# Reshaping a nanobody interface with an IrrE-like protein

The starting nanobody sat against a helix of its target, the IrrE N-terminal-like domain-containing protein of Nonomuraea maritima, and reached onto a neighbouring loop and strand. Every structure and outcome described here was computed, and none was measured in the laboratory.

Target sequence: MRVPPSVAAALNAVPPPHPFDLDLYLSLVQDARGRRILIHDLPRAAVAAVCGAWIPWEGVDHVFIDPAADGLHRDHIIAHEIGHMFLDTTAGRNSGIDTTSLRLLLATVGAPPTVAVAARSGTDAHERDVELFALLTVTGQAPPRQSSRIDRVFSALDYP

Starting nanobody: EVQLVESGGGLVQAGGSLRLSCAASGFTSSSYTNTWYRQAPGKEREWVAAILSSGRLYYADSVKGRFTISRDNSKNTVYLQMNSLKPEDTAVYYCNVFIKTSDGGFERYWGQGTQVTVSS

The predicted pose of the binder on its target:
Amino acid sequence: MRVPPSVAAALNAVPPPHPFDLDLYLSLVQDARGRRILIHDLPRAAVAAVCGAWIPWEGVDHVFIDPAADGLHRDHIIAHEIGHMFLDTTAGRNSGIDTTSLRLLLATVGAPPTVAVAARSGTDAHERDVELFALLTVTGQAPPRQSSRIDRVFSALDYP
Amino acid sequence: EVQLVESGGGLVQAGGSLRLSCAASGFTSSSYTNTWYRQAPGKEREWVAAILSSGRLYYADSVKGRFTISRDNSKNTVYLQMNSLKPEDTAVYYCNVFIKTSDGGFERYWGQGTQVTVSS
Repeated sequence: MRVPPSVAAALNAVPPPHPFDLDLYLSLVQDARGRRILIHDLPRAAVAAVCGAWIPWEGVDHVFIDPAADGLHRDHIIAHEIGHMFLDTTAGRNSGIDTTSLRLLLATVGAPPTVAVAARSGTDAHERDVELFALLTVTGQAPPRQSSRIDRVFSALDYP
Repeated sequence: EVQLVESGGGLVQAGGSLRLSCAASGFTSSSYTNTWYRQAPGKEREWVAAILSSGRLYYADSVKGRFTISRDNSKNTVYLQMNSLKPEDTAVYYCNVFIKTSDGGFERYWGQGTQVTVSS
């Protein structure tokens, strides 16, 4: 299998149900991590910047999702944020989110703005691994071995 | 108040069968998922089977073809039929219910567990 070892390990930690069911999968992830997951709508001001975000705070995994996302698109965005939970030791910080949007999300969950300054950002390669994790979680199939073009196809399918 | 009571555990020889029951009370929602988990001595708790509110069934690979989950809504009871039992199925079996909450999370309720012991 040509799946990166880190992605394979994350998938094996909590094997997704097949066919995929989001609510069952979230319950299994919560048991494996010992932390509650709460799903929030992204504030309107942040939707232009990101489709989803994950903020761990006070023992809770807060996941923010574009409220316009539905069906498989919503499932994929949520799986992407869960990918950060397994692939990032420092919370990946949803690479590409601007400081203003991040502070808005922190305020939404009652987290102090100083948490944003301590955050670390992921790399482009790391974000690609998280996207692959999300795809395999929702579809149960490895993508064909392709270059950067397959990654652009996944991104186009996952964002409105 | 939500209560879950497991029963039907016991000692059985390898190759044998047991049927676990989970009687639920205190629910006002008709839209919930039942799951079974198990925990063997010295091991992490593992998911075994689920029946969704839609009636769709899921099984862990280790039990597929041997275990069957079912639900009797008139008795508010979930069952786990365990056939072709192996010594590695020895564990405390826990019933779980989860209900999606309006804040995007889940309320989860656990039973006290019932011991299943499979001797060789």

Residues are numbered sequentially along each chain, without an antibody numbering scheme.

The binder's CDR2 covered the target loop from Pro17 to Asp21, along with Leu24 of the helix. CDR3 lay against the helix at Asp23, Leu24, Leu26 and Ser27, and extended to Arg36 on the target strand. Framework residues met the target's Leu28 and Asp31. Each round introduced mutations into the template, meaning the best design so far.

## The CDR2 loop and the CDR3 flank

Round 1 made R56F in CDR2, and predicted affinity was much lower. The binder's Arg56 had only grazed target Pro19, yet with phenylalanine there the nanobody could not be placed reliably. So slight a contact does not explain so large a loss.

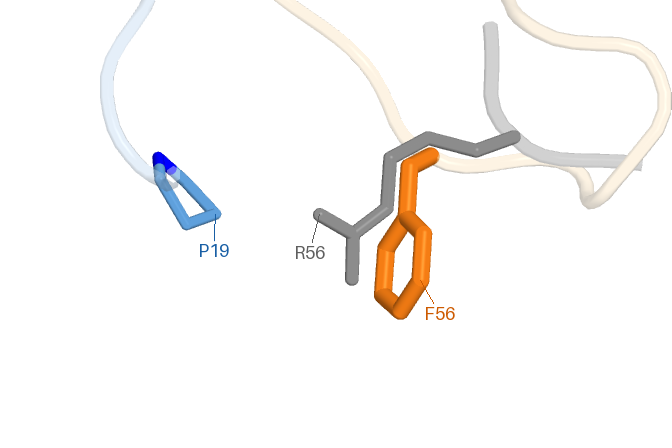
R56F beside target Pro19, with the old side chain in gray, the new one in orange and target residues in blue. These views use one predicted model apiece and draw its polar contacts as dashes; the description keeps to bonds found in a majority of the models.

Round 2 combined L52T in CDR2 with F106L in CDR3, leaving predicted affinity about the same. The smaller Thr52 kept little of leucine's contact with target Asp21. Leu106 rested against target Asp23 and Leu26, as phenylalanine had, and also reached Ser27. The pair was tolerated, although opposing effects could have cancelled, and the starting design remained the template.

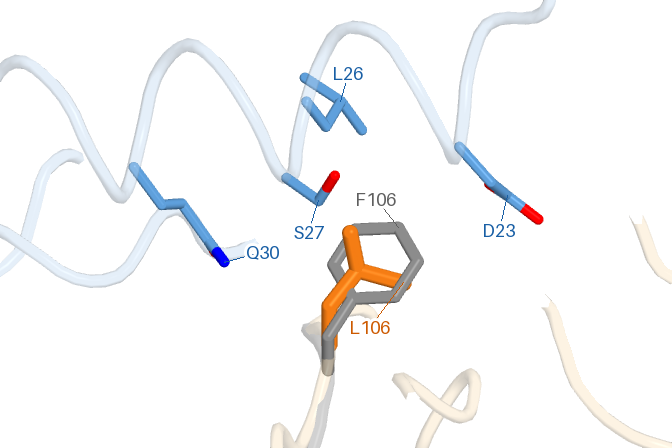
F106L with target Asp23, Leu26, Ser27 and Gln30.

In round 3, the CDR3 mutation E107D gave higher predicted affinity. Glu107 had no lasting contact with the target, whereas Asp107 formed a salt bridge with target Arg36. The backbone of the binder's Phe106 also gained a hydrogen bond to that arginine. Since the charge was unchanged, the shorter side chain probably held its carboxylate in a more useful place. E107D entered the template.

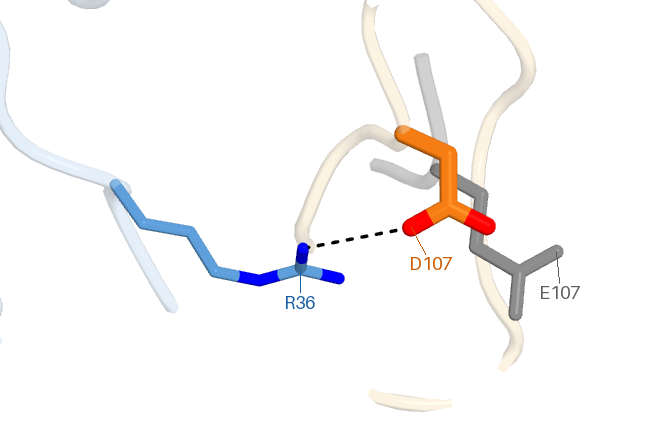
E107D next to target Arg36.

Round 4 paired L52K in CDR2 with F98Y in CDR3, and predicted affinity was higher. Lys52 preserved the packing against target Asp21 and added a salt bridge, a natural role for a long aliphatic chain with a charged tip. Tyr98 lay against target Ser27 and Asp31, where phenylalanine had met Leu24 and Ser27.

Other binder residues adjusted too. Tyr58 exchanged its hydrogen bond to the target's Pro19 backbone for one to Asp21, the Phe106 backbone bonded to target Gln30, and Tyr37 lost contact with target Asp31. Both mutations were carried forward, and this round could not divide the credit between them.

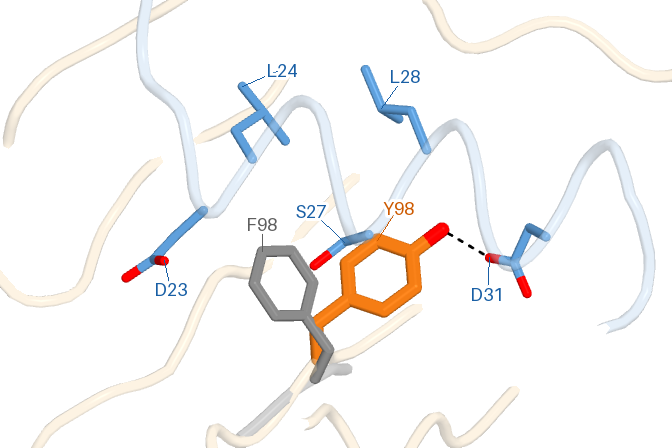
F98Y among target Asp23, Leu24, Ser27, Leu28 and Asp31.

Round 5 tested Y58R in CDR2, which lowered predicted affinity sharply. Tyr58 had spread across target Pro17, His18, Pro19, Asp21 and Leu24 while hydrogen bonding to Asp21. The arginine variant had no dependable binding mode. Aromatic rings sit well against prolines, so a flexible, charged chain was probably a poor substitute, even with an aspartate nearby.

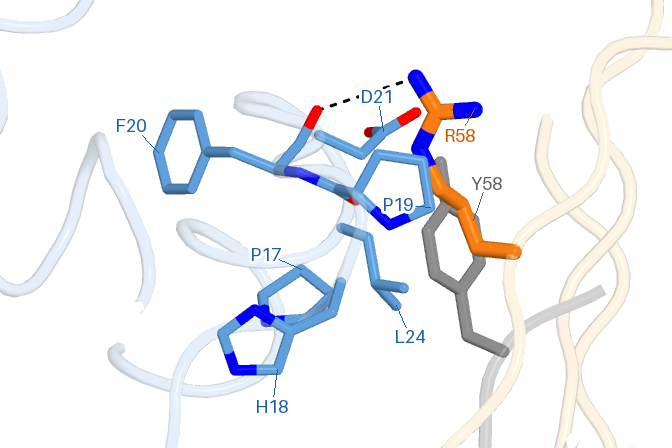
Y58R with target Pro17, His18, Pro19, Phe20, Asp21 and Leu24.

## CDR3 between the helix and the strand

With F106M in round 6, predicted affinity was much lower. Phe106 had rested its ring on target Asp23 and Leu26 while its backbone bonded to Gln30 and Arg36. Methionine touched Asp23 and Ser27 but lost Leu26 and those bonds, and the binder's Trp47 parted from target Pro17. The rigid ring may help position the backbone. Leucine had been tolerated in round 2, but alongside another mutation and before those bonds appeared.

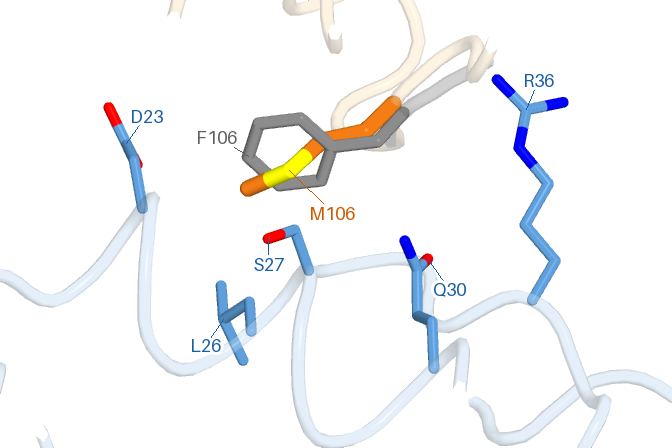
F106M with target Asp23, Leu26, Ser27, Gln30 and Arg36.

Round 7 introduced A50H in CDR2 and F106Y in CDR3, and predicted affinity fell far below the template's. Ala50 had sat against target Leu24 and Phe106 against Asp23 and Leu26, but the variant yielded no trustworthy arrangement. Histidine may have crowded Leu24, or the added hydroxyl may have fitted poorly near Leu26. Neither mutation was tested alone.

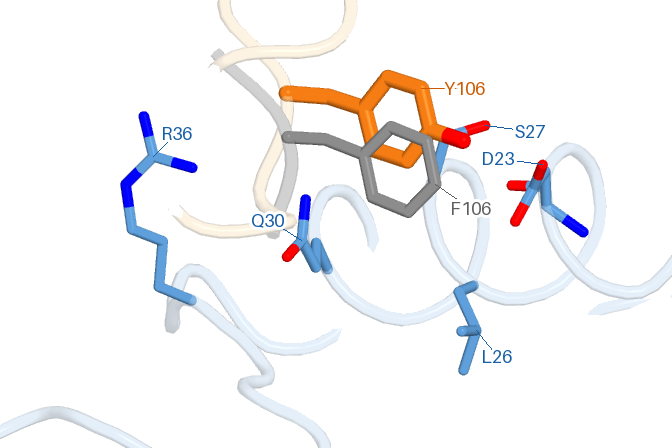
F106Y near target Asp23, Leu26, Ser27, Gln30 and Arg36.

D107F, in round 8, made predicted affinity much lower. Phenylalanine could not replace the salt bridge to target Arg36 and found no stable contact of its own. The binder's Thr101 and Asp103 also lost their links to Arg36, and the Phe106 backbone released target Gln30. This suggested that Asp107 supported a wider polar network in CDR3.

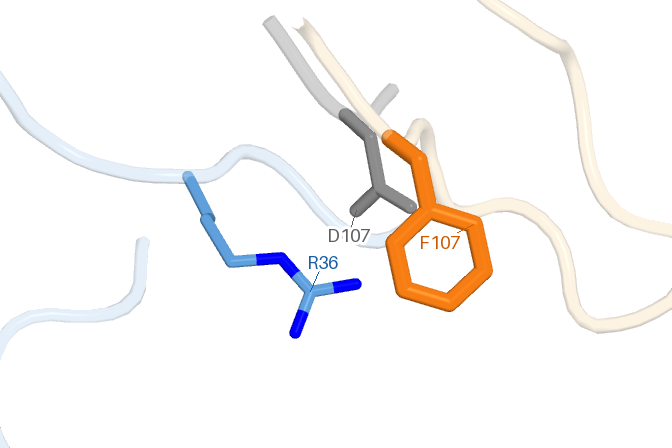
D107F beside target Arg36.

Round 9 changed the next CDR3 residue with R108Q, and predicted affinity was higher. In the template, Arg108 had lain against target Asp31 and formed a salt bridge with it, whereas Gln108 only brushed Gln30 and Asp31. The contacts do not explain the gain. One possibility is that the binder's Arg45 already satisfied Asp31, so that another arginine did not repay the cost of shedding its water. R108Q joined the template.

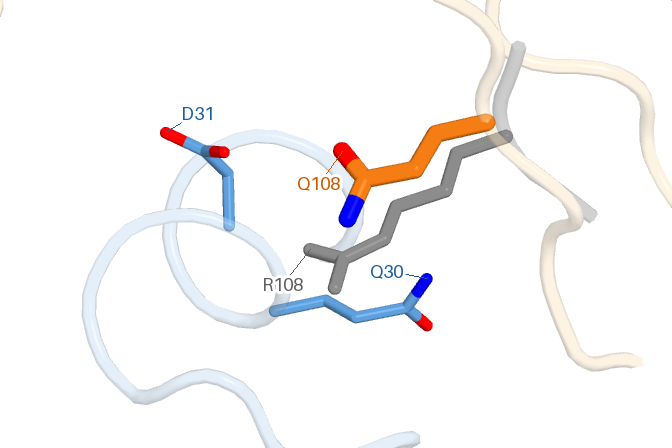
R108Q with target Gln30 and Asp31.

## The target's aspartates and the neighbouring strand

Round 10 made K52G in CDR2, giving much lower predicted affinity. Without a side chain, position 52 lost its salt bridge and nearly all its contact with target Asp21. The binder's Trp47 also came away from target Pro15 and Pro17. Binder residues Thr33, Ser53 and Arg56 gained contacts with target Leu24, Asp21 and Pro19 respectively, but these evidently did not compensate.

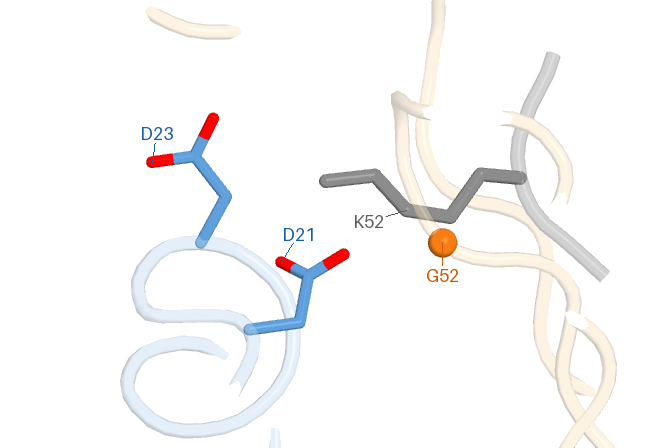
K52G near target Asp21 and Asp23.

In round 11, G105W in CDR3 left predicted affinity far lower. Gly105 had skimmed the target strand at Arg36, Ile37 and Leu38, and tryptophan made fuller contact with target Arg36, Leu38 and Val60. However, the binder's Thr101, Asp103 and Phe106 all lost their polar links to Arg36. The bulky ring seems to have gained surface at the expense of a more valuable network.

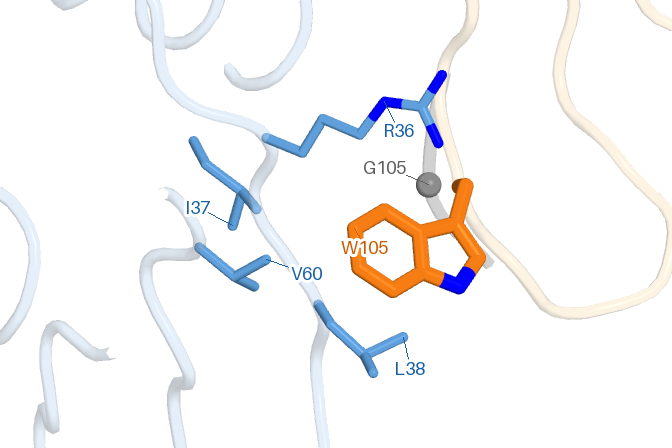
G105W with target Arg36, Ile37, Leu38 and Val60.

Round 12 tried Y98N in CDR3, and predicted affinity was essentially unchanged. Asn98 stayed against target Ser27 and replaced tyrosine's packing against Asp31 with a hydrogen bond. The binder's Tyr37 and Gln108 also engaged Asp31. A ring therefore appeared dispensable on this polar stretch of helix, though the template kept Tyr98.

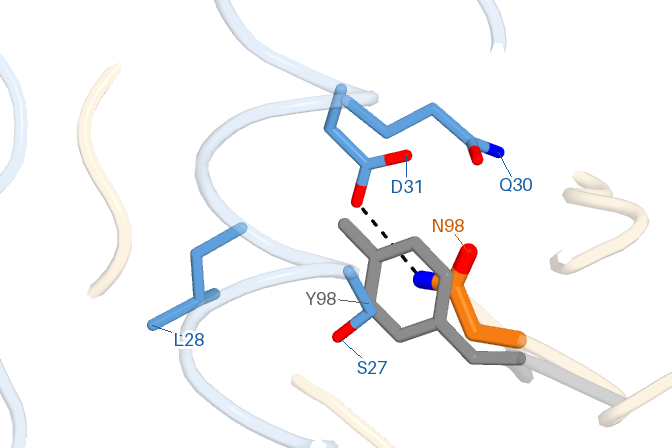
Y98N among target Ser27, Leu28, Gln30 and Asp31.

Round 13 combined Y58K in CDR2 with T101K in CDR3, and the result was a much lower predicted affinity. The nanobody adopted a different pose. Lys58 formed a salt bridge with target Asp21 but gave up tyrosine's broad coverage of the loop, while Lys101 lost threonine's hydrogen bond to target Arg36. Round 5 made the missing ring a plausible cause, but the two effects could not be separated here.

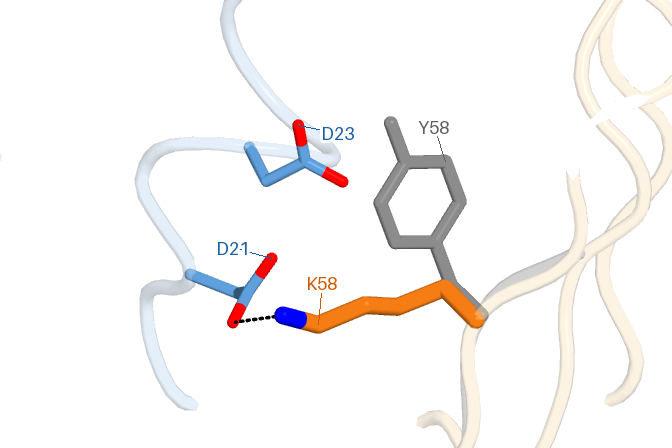
Y58K with target Asp21 and Asp23, showing the old binder laid onto the new pose.

Round 14 repeated F106M on the template that now carried Gln108, and predicted affinity was lower, though less severely than in round 6. This time methionine retained target Leu26 alongside Asp23 and Ser27, and the binder's Tyr98 gained hydrogen bonds to the helix backbone. Those contacts may have softened the loss. The backbone bonds from position 106 to target Gln30 and Arg36 disappeared in both rounds.

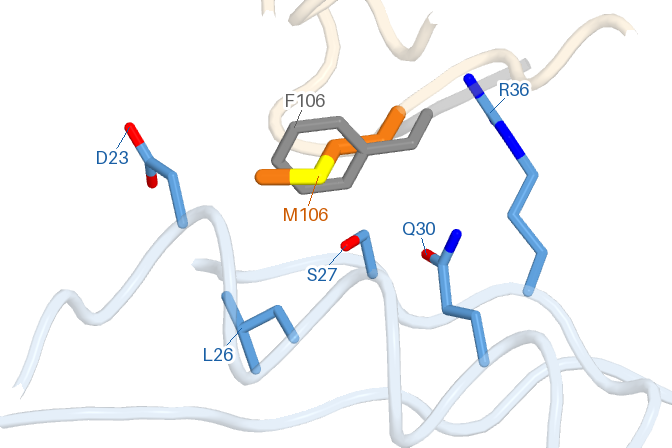
F106M beside target Asp23, Leu26, Ser27, Gln30 and Arg36.

The CDR2 mutation K52H, in round 15, lowered predicted affinity greatly. Histidine scarcely reached target Asp21, and the salt bridge was gone. Being shorter than lysine and mostly uncharged at neutral pH, it probably lacked both the reach and the charge to pair with that aspartate.

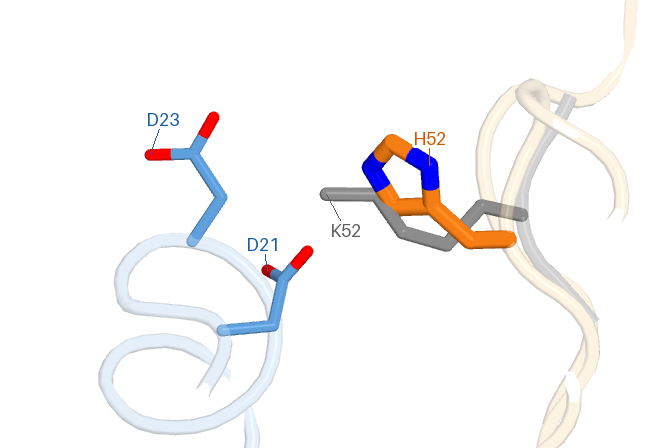
K52H with target Asp21 and Asp23.

Round 16 placed G105N in CDR3, and predicted affinity came out lower. Asparagine settled against target Leu38, which glycine had only brushed. Meanwhile, the binder's Thr101 and Asp103 lost target Arg36, and the Phe106 backbone lost target Gln30. Two very different side chains had now disturbed this network, suggesting that the loop depended on glycine's small size or backbone freedom.

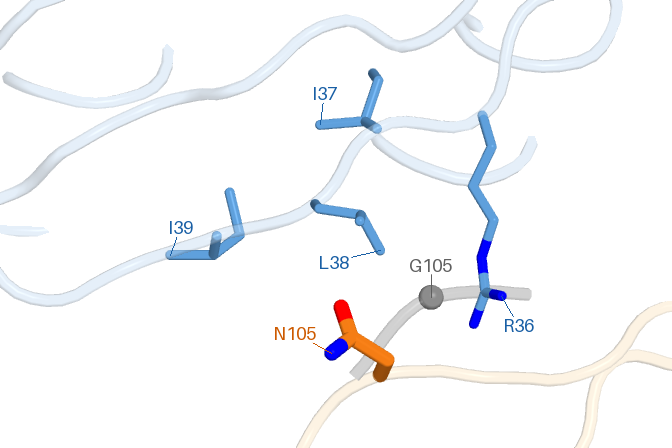
G105N along target Arg36, Ile37, Leu38 and Ile39.

Round 17 brought together K52F in CDR2 and G105P in CDR3, with far lower predicted affinity. No reliable complex emerged, so the new contacts were unknown. Phenylalanine removed the charge that had paired with target Asp21, and proline would restrict the backbone beside the target strand. Either or both could have been responsible.

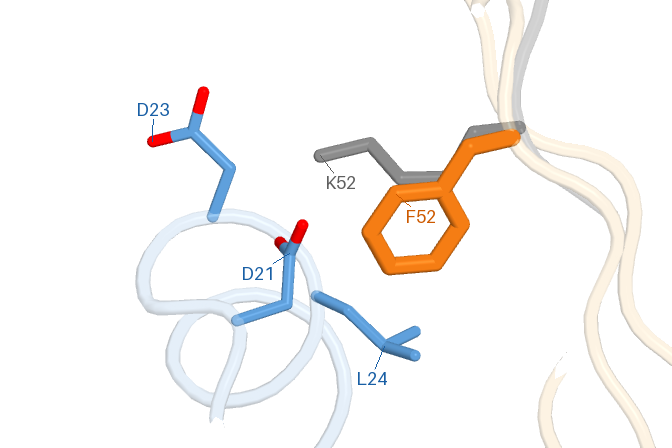
K52F near target Asp21, Asp23 and Leu24, with the variant laid onto the earlier design's pose.

In round 18, T101Q in CDR3 made no appreciable difference to predicted affinity. Glutamine lost threonine's hydrogen bond to target Arg36 and kept only a faint contact, while the binder's Phe106 and Gln108 gained packing against target Ser27 and Asp31 respectively. The Thr101 bond thus seemed a dispensable part of the network, and the template was left as it was.

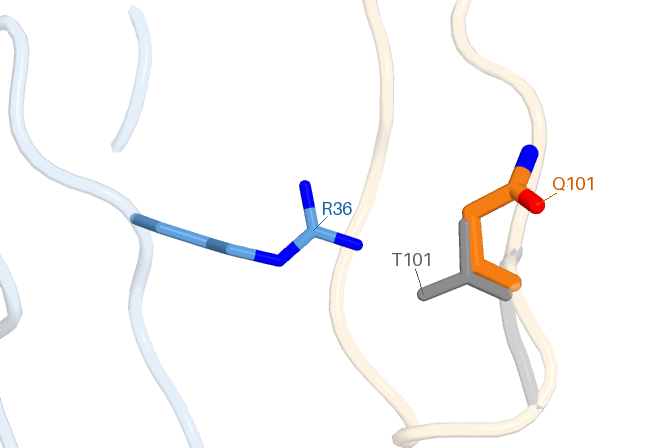
T101Q next to target Arg36.

## The whole interface

The best design overall was the template established in round 9, carrying L52K, F98Y, E107D and R108Q. Its predicted affinity was much higher than the starting nanobody's, and its interface was modelled with confidence.

Final nanobody: EVQLVESGGGLVQAGGSLRLSCAASGFTSSSYTNTWYRQAPGKEREWVAAIKSSGRLYYADSVKGRFTISRDNSKNTVYLQMNSLKPEDTAVYYCNVYIKTSDGGFDQYWGQGTQVTVSS

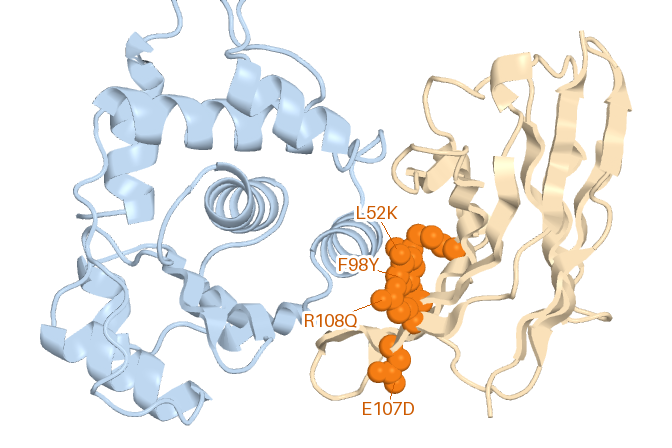
The final complex, with the target in pale blue, the binder in pale orange and the side chains that differ from the start as orange spheres.

At the target's proline-rich loop, the predictions favored tyrosine at binder position 58 for broad packing, and lysine at 52 to pair with target Asp21. Between helix and strand, they favored glycine at 105, phenylalanine at 106 and the short acid aspartate at 107. Together with the binder's Asp103, this segment held target Arg36 while covering Leu26 and bonding to Gln30.

Near target Asp31, neutral glutamine was preferred to arginine at binder position 108. Position 98 accepted tyrosine or asparagine, and position 101, beside target Arg36, accepted threonine or glutamine. The binder's Arg45 and Lys100 supplied salt bridges to target Asp31 and Asp23, while its Tyr37, Trp47, Ala50 and Trp110 supplied packing, although none of these was varied alone.

The predictions argued against replacing Tyr58 with a flexible positive side chain, removing the charge at 52 or 107, using methionine at 106, or adding a side chain at 105. They favored a binder that kept the target loop covered and Arg36 engaged, even over variants that made new contacts elsewhere.